# Designing a minibinder against a TACK-group nucleotidyltransferase

An exposed phenylalanine near the N-terminus marks one edge of this site on a nucleotidyltransferase from TACK-group archaea. Beyond it lie a glycine-bearing helix end and an arginine-rich patch. The 85-residue minibinder faces them with helices 3 and 4, the loop between them and its tail. All structures and outcomes here are computed, and no binding has been measured.

Target sequence: MKFIERENEILKALKKLVEARLDFIVVGGYAVSGLARHRFSVDCDIVVQKKDLEKLEPVLEEADFIKHIEKAGFDEIYGGEFISYKKDVDKLPVTVDLLVGALVCRATEAAWSFDYIKEHSVMATISGIEASVSCRIPEKELLIALKVHSARRADIRDIVMLEENADLERTLKHLKRGKAKALREQINGVIKALDDPNLVDSIKGVFGISVDVRRQIENTRNDLRMIGKKVS

Starting binder: MKSFEEVLEEFLEFLKEEFKNMTDEIADKIRKTLREHPEILEEEMDVIKFLIYRMKKNGIDPSSLSANFLLDLLADVIENNERRF

Structure prediction before any mutation:
């Protein structure tokens, strides 16, 4: 299947970055795979330092990823400086996307610096179907906070999958950033999306799990309601 | 040398075999969505075939799920592709 080859190319690029001893933090869907359950992603988001860009580019080019987009404010989810490197695998694209200096949420204007994310990160094995790589990823509570701020359709499923045993107070500390009104709107949007009758089957289909996730959804809803009361 | 419509209809036939509870209404919505976003057809065939493969590997019959989740997946991809195009 072509999806395995596309995943292998992303994991190979990450492995080359690790072997070059470059400093980066994997966020987004590949970070979810490292903390919860594997799901396929066509793009790989990494947070990097501006000073490392000159070193990152030749390593990505060695993996045949070519700069495709370079523009501050281009990304609809992430504000700040964004650089996308693209590879076509049998006419299907995969990307490694650089969030330079910080992860900035466009919806809430919240920002987490590279140093902050690194301070609240762990080493984890990101396992694909055929390959794996050990990378630095945000701790579970930080990854949840990032996804609550962006609150896209895929983020709702990821939050449910990450919520088990998450420390509520630590999540709140990461979450309280940006414009408070916007954050409250995003939290309320996630809570509303948890009522979608298709969510159970969407989680089962995307993550390939047979477990009834209705309790996880209810626990997530209750935790976010408590968090929402404390955000002002 | 298959046309977009030939590939689309073959894919819908495949989905109907895998998701035996798929209604004509859901199939028509999938068809409409892919016609409106023809650039995602090849990518989504690959992704959905992977999801079906993994469901079966994990002992999940695709017919045990509402085929409506496929519409959610297409919506995800369209939303995410606005970042790439």
């Amino acid at each position: 299947m072509k999806f395995i080859e596309r995943e292998n190319e992303i994991l190979k690029a990450l492995k080359k970055l690790v072997e070059a001893r470059l400093d980066f933090i994997v966020v987004g869907g590949y970070a979810v795979s490292g903390l919860a359950r594997h799901r396929f992603s066509v793009d790989c988001d990494i947070v990097v330092q501006k000073k490392d860009l000159e070193k990152l580019e030749p390593v990505l080019e060695e993996a045949d990823f070519i700069k495709h987009i370079e523009k501050a404010g281009f990304d609809e989810i992430y504000g700040g400086e964004f650089i996308s490197y693209k590879k076509d695998v049998d006419k299907l694209p995969v990307t490694v996307d650089l969030l330079v200096g910080a992860l900035v949420c466009r919806a809430t204007e919240a920002a987490w610096s590279f140093d902050y994310i690194k301070e609240h990160s762990v080493m984890a094995t990101i396992s694909g179907i055929e390959a794996s790589v050990s990378c630095r990823i945000p701790e579970k509570e930080l990854l949840i906070a990032l996804k609550v701020h962006s609150a896209r359709r895929a983020d709702i499923r990821d939050i449910v999958m990450l919520e088990e045993n998450a420390d509520l107070e630590r999540t709140l500390k990461h979450l309280k950033r940006g414009k408070a009104k916007a954050l409250r709107e995003q939290i309320n949007g996630v809570i509303k999306a948890l009522d979608d009758p298709n969510l159970v089957d969407s989680i089962k289909g995307v993550f390939g799990i047979s477990v009834d996730v209705r309790r996880q959804i209810e626990n997530t809803r209750n935790d976010l309601r408590m968090i929402g009361k404390k955000v002002s | 040398m298959k046309s977009f419509e030939e590939v689309l209809e073959e894919f819908l036939e495949f989905l109907k075999e895998e998701f035996k509870n798929m209604t004509d209404e859901i199939a028509d919505k999938i068809r409409k969505t892919l016609r409106e976003h023809p650039e995602i057809l090849e990518e989504e065939m690959d992704v959905i075939k992977f999801l079906i493969y993994r469901m079966k590997k994990n002992g999940i019959d695709p017919s045990s799920l509402s085929a409506n989740f496929l519409l959610d997946l297409l919506a995800d991809v369209i939303e995410n592709n606005e970042r790439r195009f």

Changes always refer to the binder, and each variant is built on, and compared with, the best design so far.

## Helix 3 and the target's N-terminal region

Variant 1 makes R54->Y and S66->N, and the modelled interface is about as good as before. Tyrosine keeps the arginine's hydrogen bonds to target H38, loses the one to the V206 backbone and reaches I129 and G208. N66 retains the backbone hydrogen bond to target D201. The starting design stays.

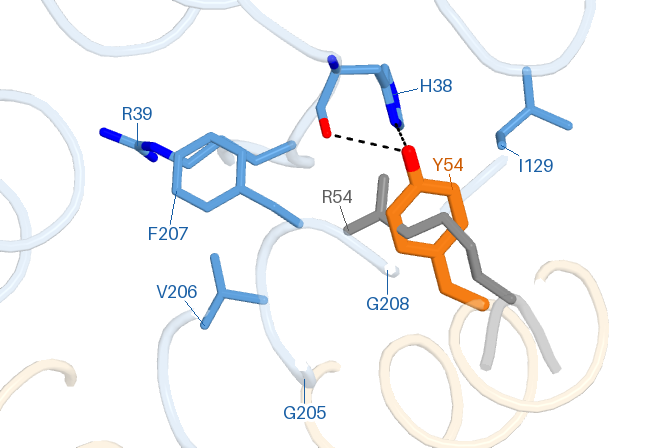
R54->Y beside target H38, I129 and V206 to G208, with the old side chain gray, the new one orange and target residues blue. The close-ups each come from a single predicted structure, whose polar contacts are dashed; the text counts only contacts that most of the models share.

Variant 2, D46->F with F69->I, is predicted to boost binding. Position 46 gives up a salt bridge to target R6 and a hydrogen bond to the F3 backbone, and instead lays a ring against F3, R6, F40 and L92. This largely nonpolar patch plausibly suits phenylalanine better than a charge, although I69, now touching target D201 and S202, may contribute. Both changes carry forward.

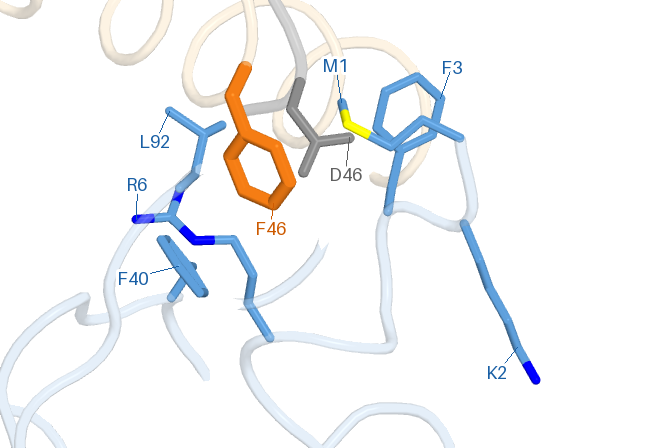
D46->F among target F3, R6, F40 and L92.

Variant 3 combines R54->I, L73->W, D76->N and E79->S, and is predicted to be severely damaging. No reliable bound arrangement emerges, so new contacts cannot be read. Isoleucine cannot supply R54's side-chain hydrogen bonds to target H38, and removing the acids at 76 and 79 takes negative charge away from target R157, R152 and R153. These losses, or the bulk at 73, could be responsible.

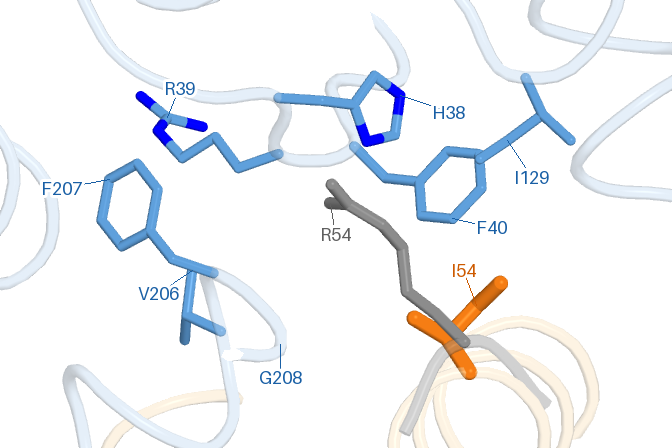
R54->I near target H38, F40 and F207.

## The tail and the flanks of helix 3

With L51->Q, N80->Q, R83->K and R84->Y, variant 4 is expected to reduce affinity. The tail appears to gain: K83 adds a salt bridge to target D97, Y84 trades its salt bridge to D43 for hydrogen bonds to T95 and D97, and Q80 bonds to D43. Polar Q51, however, only grazes target G205, where leucine rested. That may be the cost, but the contacts do not clearly explain the result.

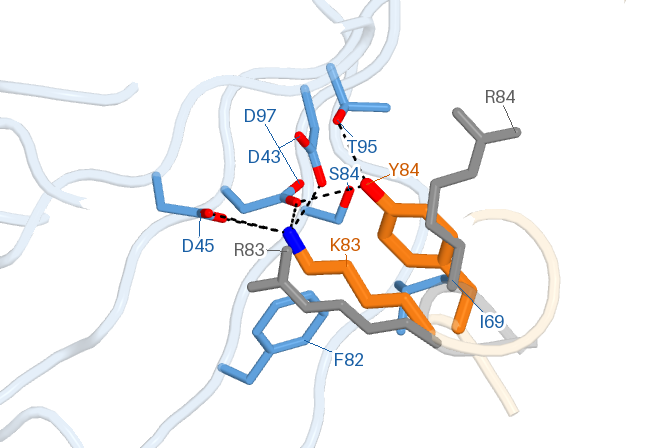
R84->Y and R83->K near target D43, D45, F82, T95 and D97.

In variant 5, E42->K, L51->E, L65->I and E79->D, the modelled interface deteriorates sharply. K42 reaches target L92 and D79 forms a salt bridge with R153, but I65 loses K204 and E51 loosens its contact with G205. A charge at 51, beside nonpolar target F40 and V206, is a plausible liability, though nothing isolates it.

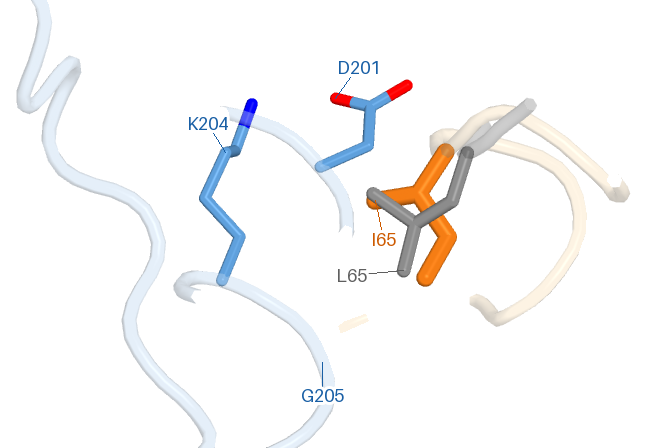
L65->I beside target D201, K204 and G205.

Variant 6 pairs F46->Y with D72->H and is predicted to be tolerated, with no clear gain. Y46 keeps target F3 and L92 but exchanges R6 and F40 for K2. H72 loses the salt bridge to target R153 while escaping a like charge at D196, effects that may offset each other. Neither change is kept.

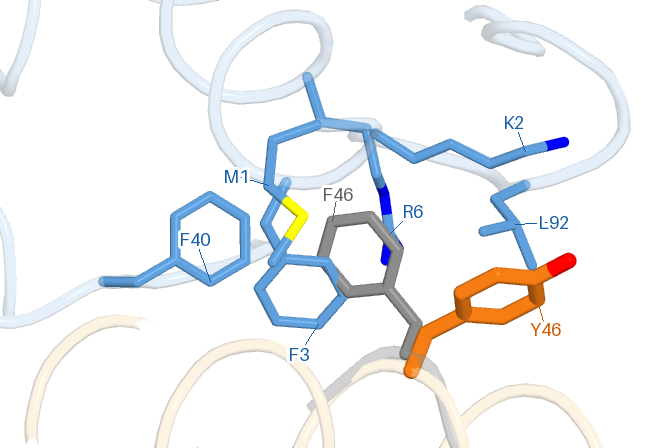
F46->Y among target K2, F3, R6, F40 and L92.

Variant 7, I60->V and E79->Y, leaves predicted binding essentially level. The smaller V60 still meets target I209 and S210 but not G208, while Y79 releases R153 and merely brushes R152. Those lost contacts seem dispensable here, and variant 2 remains the best design so far.

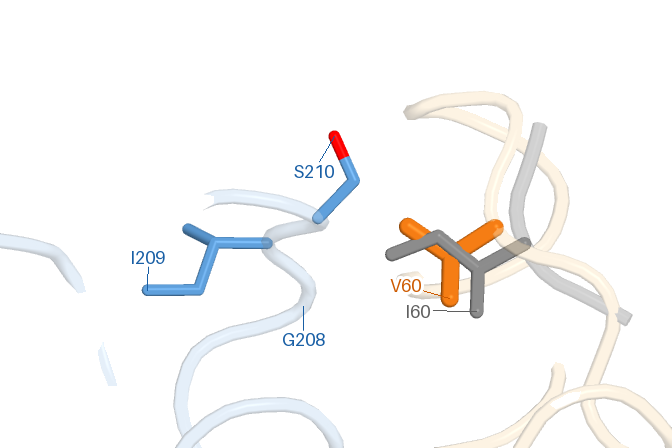
I60->V alongside target G208, I209 and S210.

## From the nonpolar patch across to helix 4

Variant 8 introduces Y53->W and R84->P and is expected to enhance affinity. Tyrosine touched only target I4, whereas the broader tryptophan ring spans F3, I4 and I129. P84 surrenders the salt bridge to target D43 and makes little contact. Better nonpolar coverage is the likeliest explanation, although proline may also stiffen the tail. Both changes are retained.

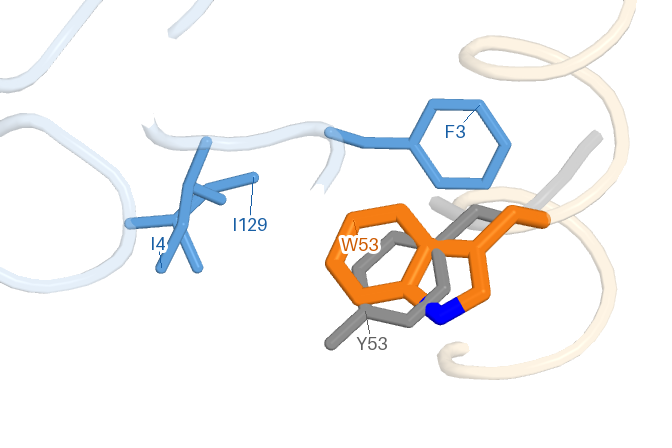
Y53->W against target F3, I4 and I129.

The modelled interface improves with variant 9, comprising V47->Y, S66->N, N68->G and L73->Y. Y47 reaches target F40, where valine had no consistent partner. L73 only skimmed target V206, but Y73 lies against S202, G205 and V206 and hydrogen-bonds to the S202 and V206 backbones. Tyrosine's combination of ring and hydroxyl appears well suited to this helix end.

N66 adds a hydrogen bond to target N198, G68 remains peripheral, and P84 now forms a backbone hydrogen bond with target R106. The credit cannot be divided, and all four changes pass into the best design so far.

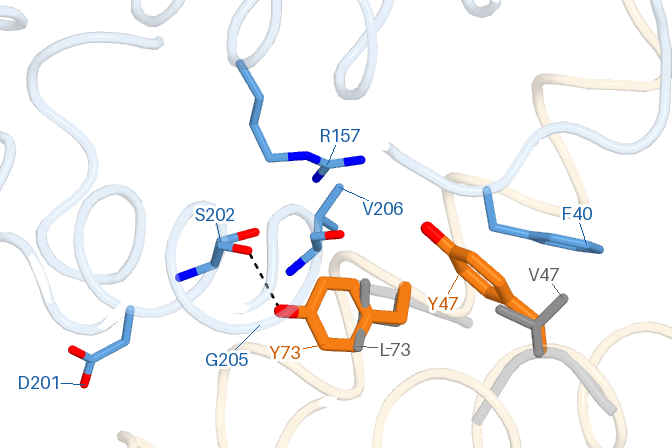
L73->Y and V47->Y with target F40, S202, G205 and V206.

Variant 10 carries E43->V, M55->T, N66->S and L71->A, and is predicted to diminish binding greatly. The binder can no longer be placed with confidence. Previously, E43 formed a salt bridge with target R6, M55 covered G205 and N66 bonded to N198. L71 had no regular target partner, so shortening it might instead unsettle the binder's own fold.

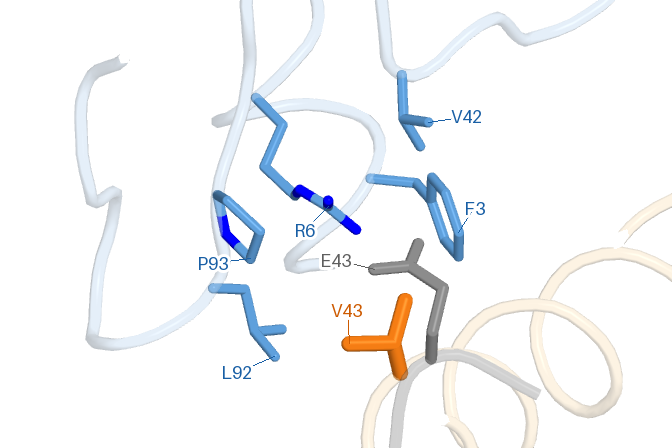
E43->V near target F3, R6 and L92.

For variant 11, F50->V, I60->Y, S64->H and R83->W, the expected reduction in affinity is large. V50 keeps target F3 but loses F40 and I129, and the binder's W53 also parts from I129, suggesting that F50 helps organize this patch. H64 finds no lasting partner. Y60 gains a hydrogen bond to the target's I209 backbone and W83 moves from F82 to F74 and R106, apparently without compensating.

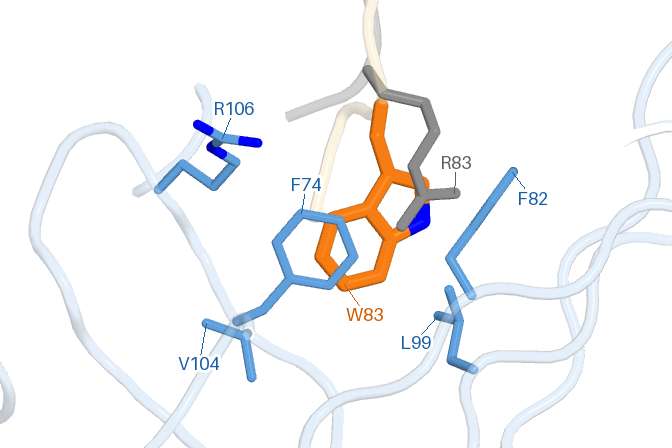
R83->W among target F74, F82 and R106.

## The target's helix end and the surface under the tail

Variant 12, Y73->V with E82->H, is predicted to diminish binding. Valine has neither the reach nor the hydroxyl of tyrosine, and retains only a glancing contact with target V206. Binder E82 had little contact to lose, which points toward Y73 as the important residue. The tail also loses its backbone bond to target R106, however, so H82 may share the cost.

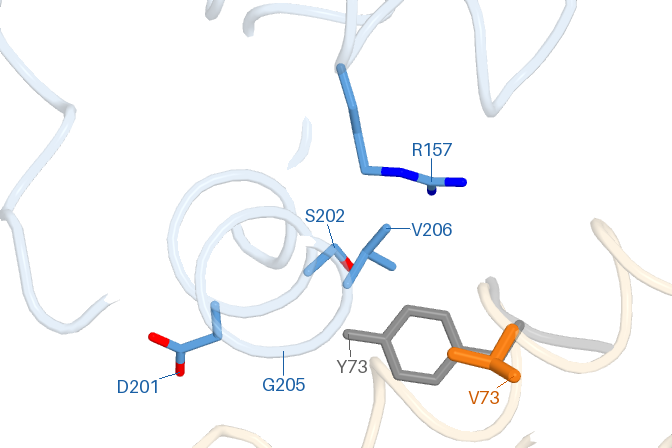
Y73->V facing target S202, G205 and V206.

Variant 13 makes L65->N, N66->Y, Y73->W and A75->S, and the modelled interface deteriorates markedly. W73 holds no consistent contact, suggesting that aromatic bulk alone cannot replace tyrosine. Y66 also loses the hydrogen bonds to target N198 and D201, and N65 lets go of K204, so the damage may be spread. S75 still touches target R153.

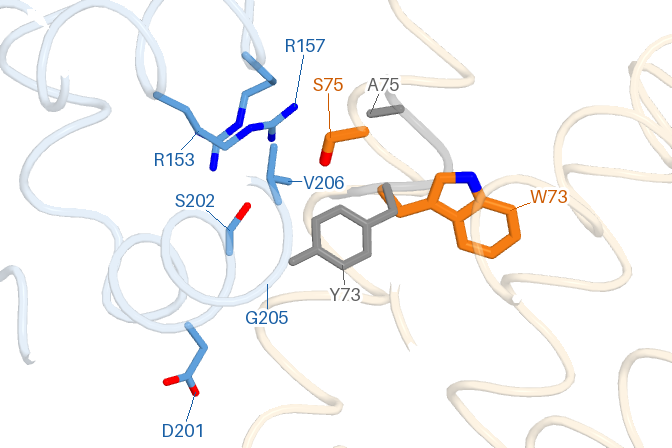
Y73->W and A75->S with target R153, S202, G205 and V206.

M55->H and L71->R, in variant 14, are predicted to be highly damaging, and yield no trustworthy complex. Histidine may fit less well than flexible methionine over target G205, or arginine at 71 may disturb the binder's core. Variant 10 altered both positions too, so their roles remain entangled.

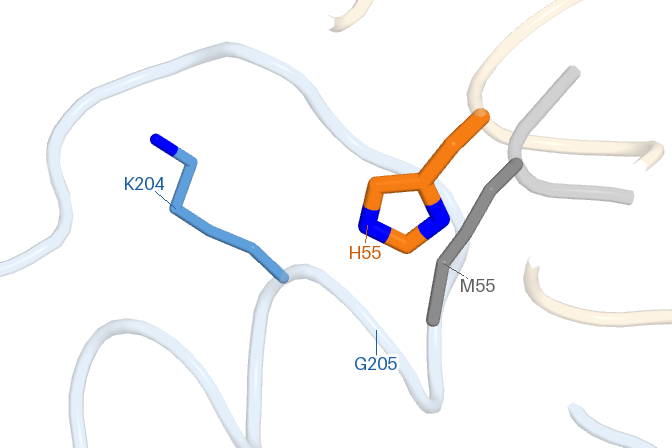
M55->H beside target K204 and G205.

Variant 15, with K57->F, N66->T, Y73->R and F85->K, is expected to reduce affinity steeply. F85 nestled against target L103, V104, C105, L146 and S150, a mostly nonpolar surface that lysine largely abandons. R73 loses the tyrosine's contacts, T66 loses the bond to target N198, and F57 finds no steady partner. Removing the rings at 73 and 85 probably accounts for much of the decline.

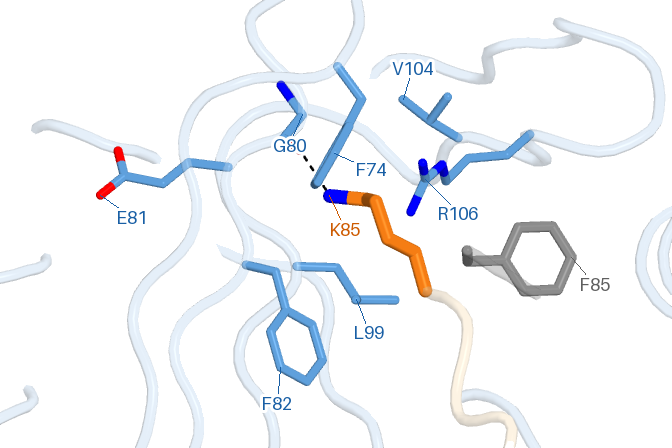
F85->K near target F82, V104 and R106.

## The assembled interface

Variant 9 is the best design overall, with a confidently modelled interface and predicted binding far better than at the start. It carries D46->F, V47->Y, Y53->W, S66->N, N68->G, F69->I, L73->Y and R84->P.

Final binder: MKSFEEVLEEFLEFLKEEFKNMTDEIADKIRKTLREHPEILEEEMFYIKFLIWRMKKNGIDPSSLNAGILLDYLADVIENNERPF

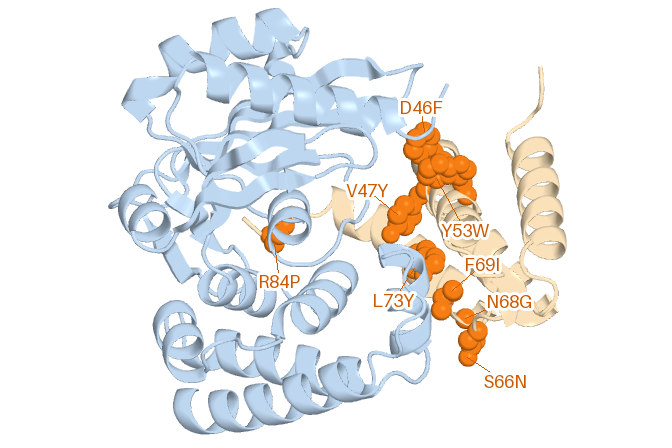
The whole final complex, with the target pale blue, the binder pale orange and side chains that differ from the start as orange spheres.

## What this target wants from a binder

The predictions favor aromatic side chains at binder positions 46, 47, 50 and 53, covering target F3, I4, F40, L92 and I129. At 73 they favor tyrosine, which both covers the target's helix end and bonds to its backbone. Valine, tryptophan and arginine there all appear in poorer variants. Nonpolar L51, M55 and L65 flank that helix end, while F85 secures the tail against the target's L103 to C105 strand.

Around these, the models support a hydrogen-bonding side chain at 54 for target H38, asparagine at 66 for N198, and acids at 43 and 76 for R6 and R157. Positions 60, 72 and 79 appear more forgiving.

The predictions argue against shrinking F50, putting polar or charged residues at 51 or 85, and disturbing M55 and L71 together. Extra salt bridges on the tail do not ensure a predicted gain. Because every variant combines changes, these preferences for individual positions remain inferences.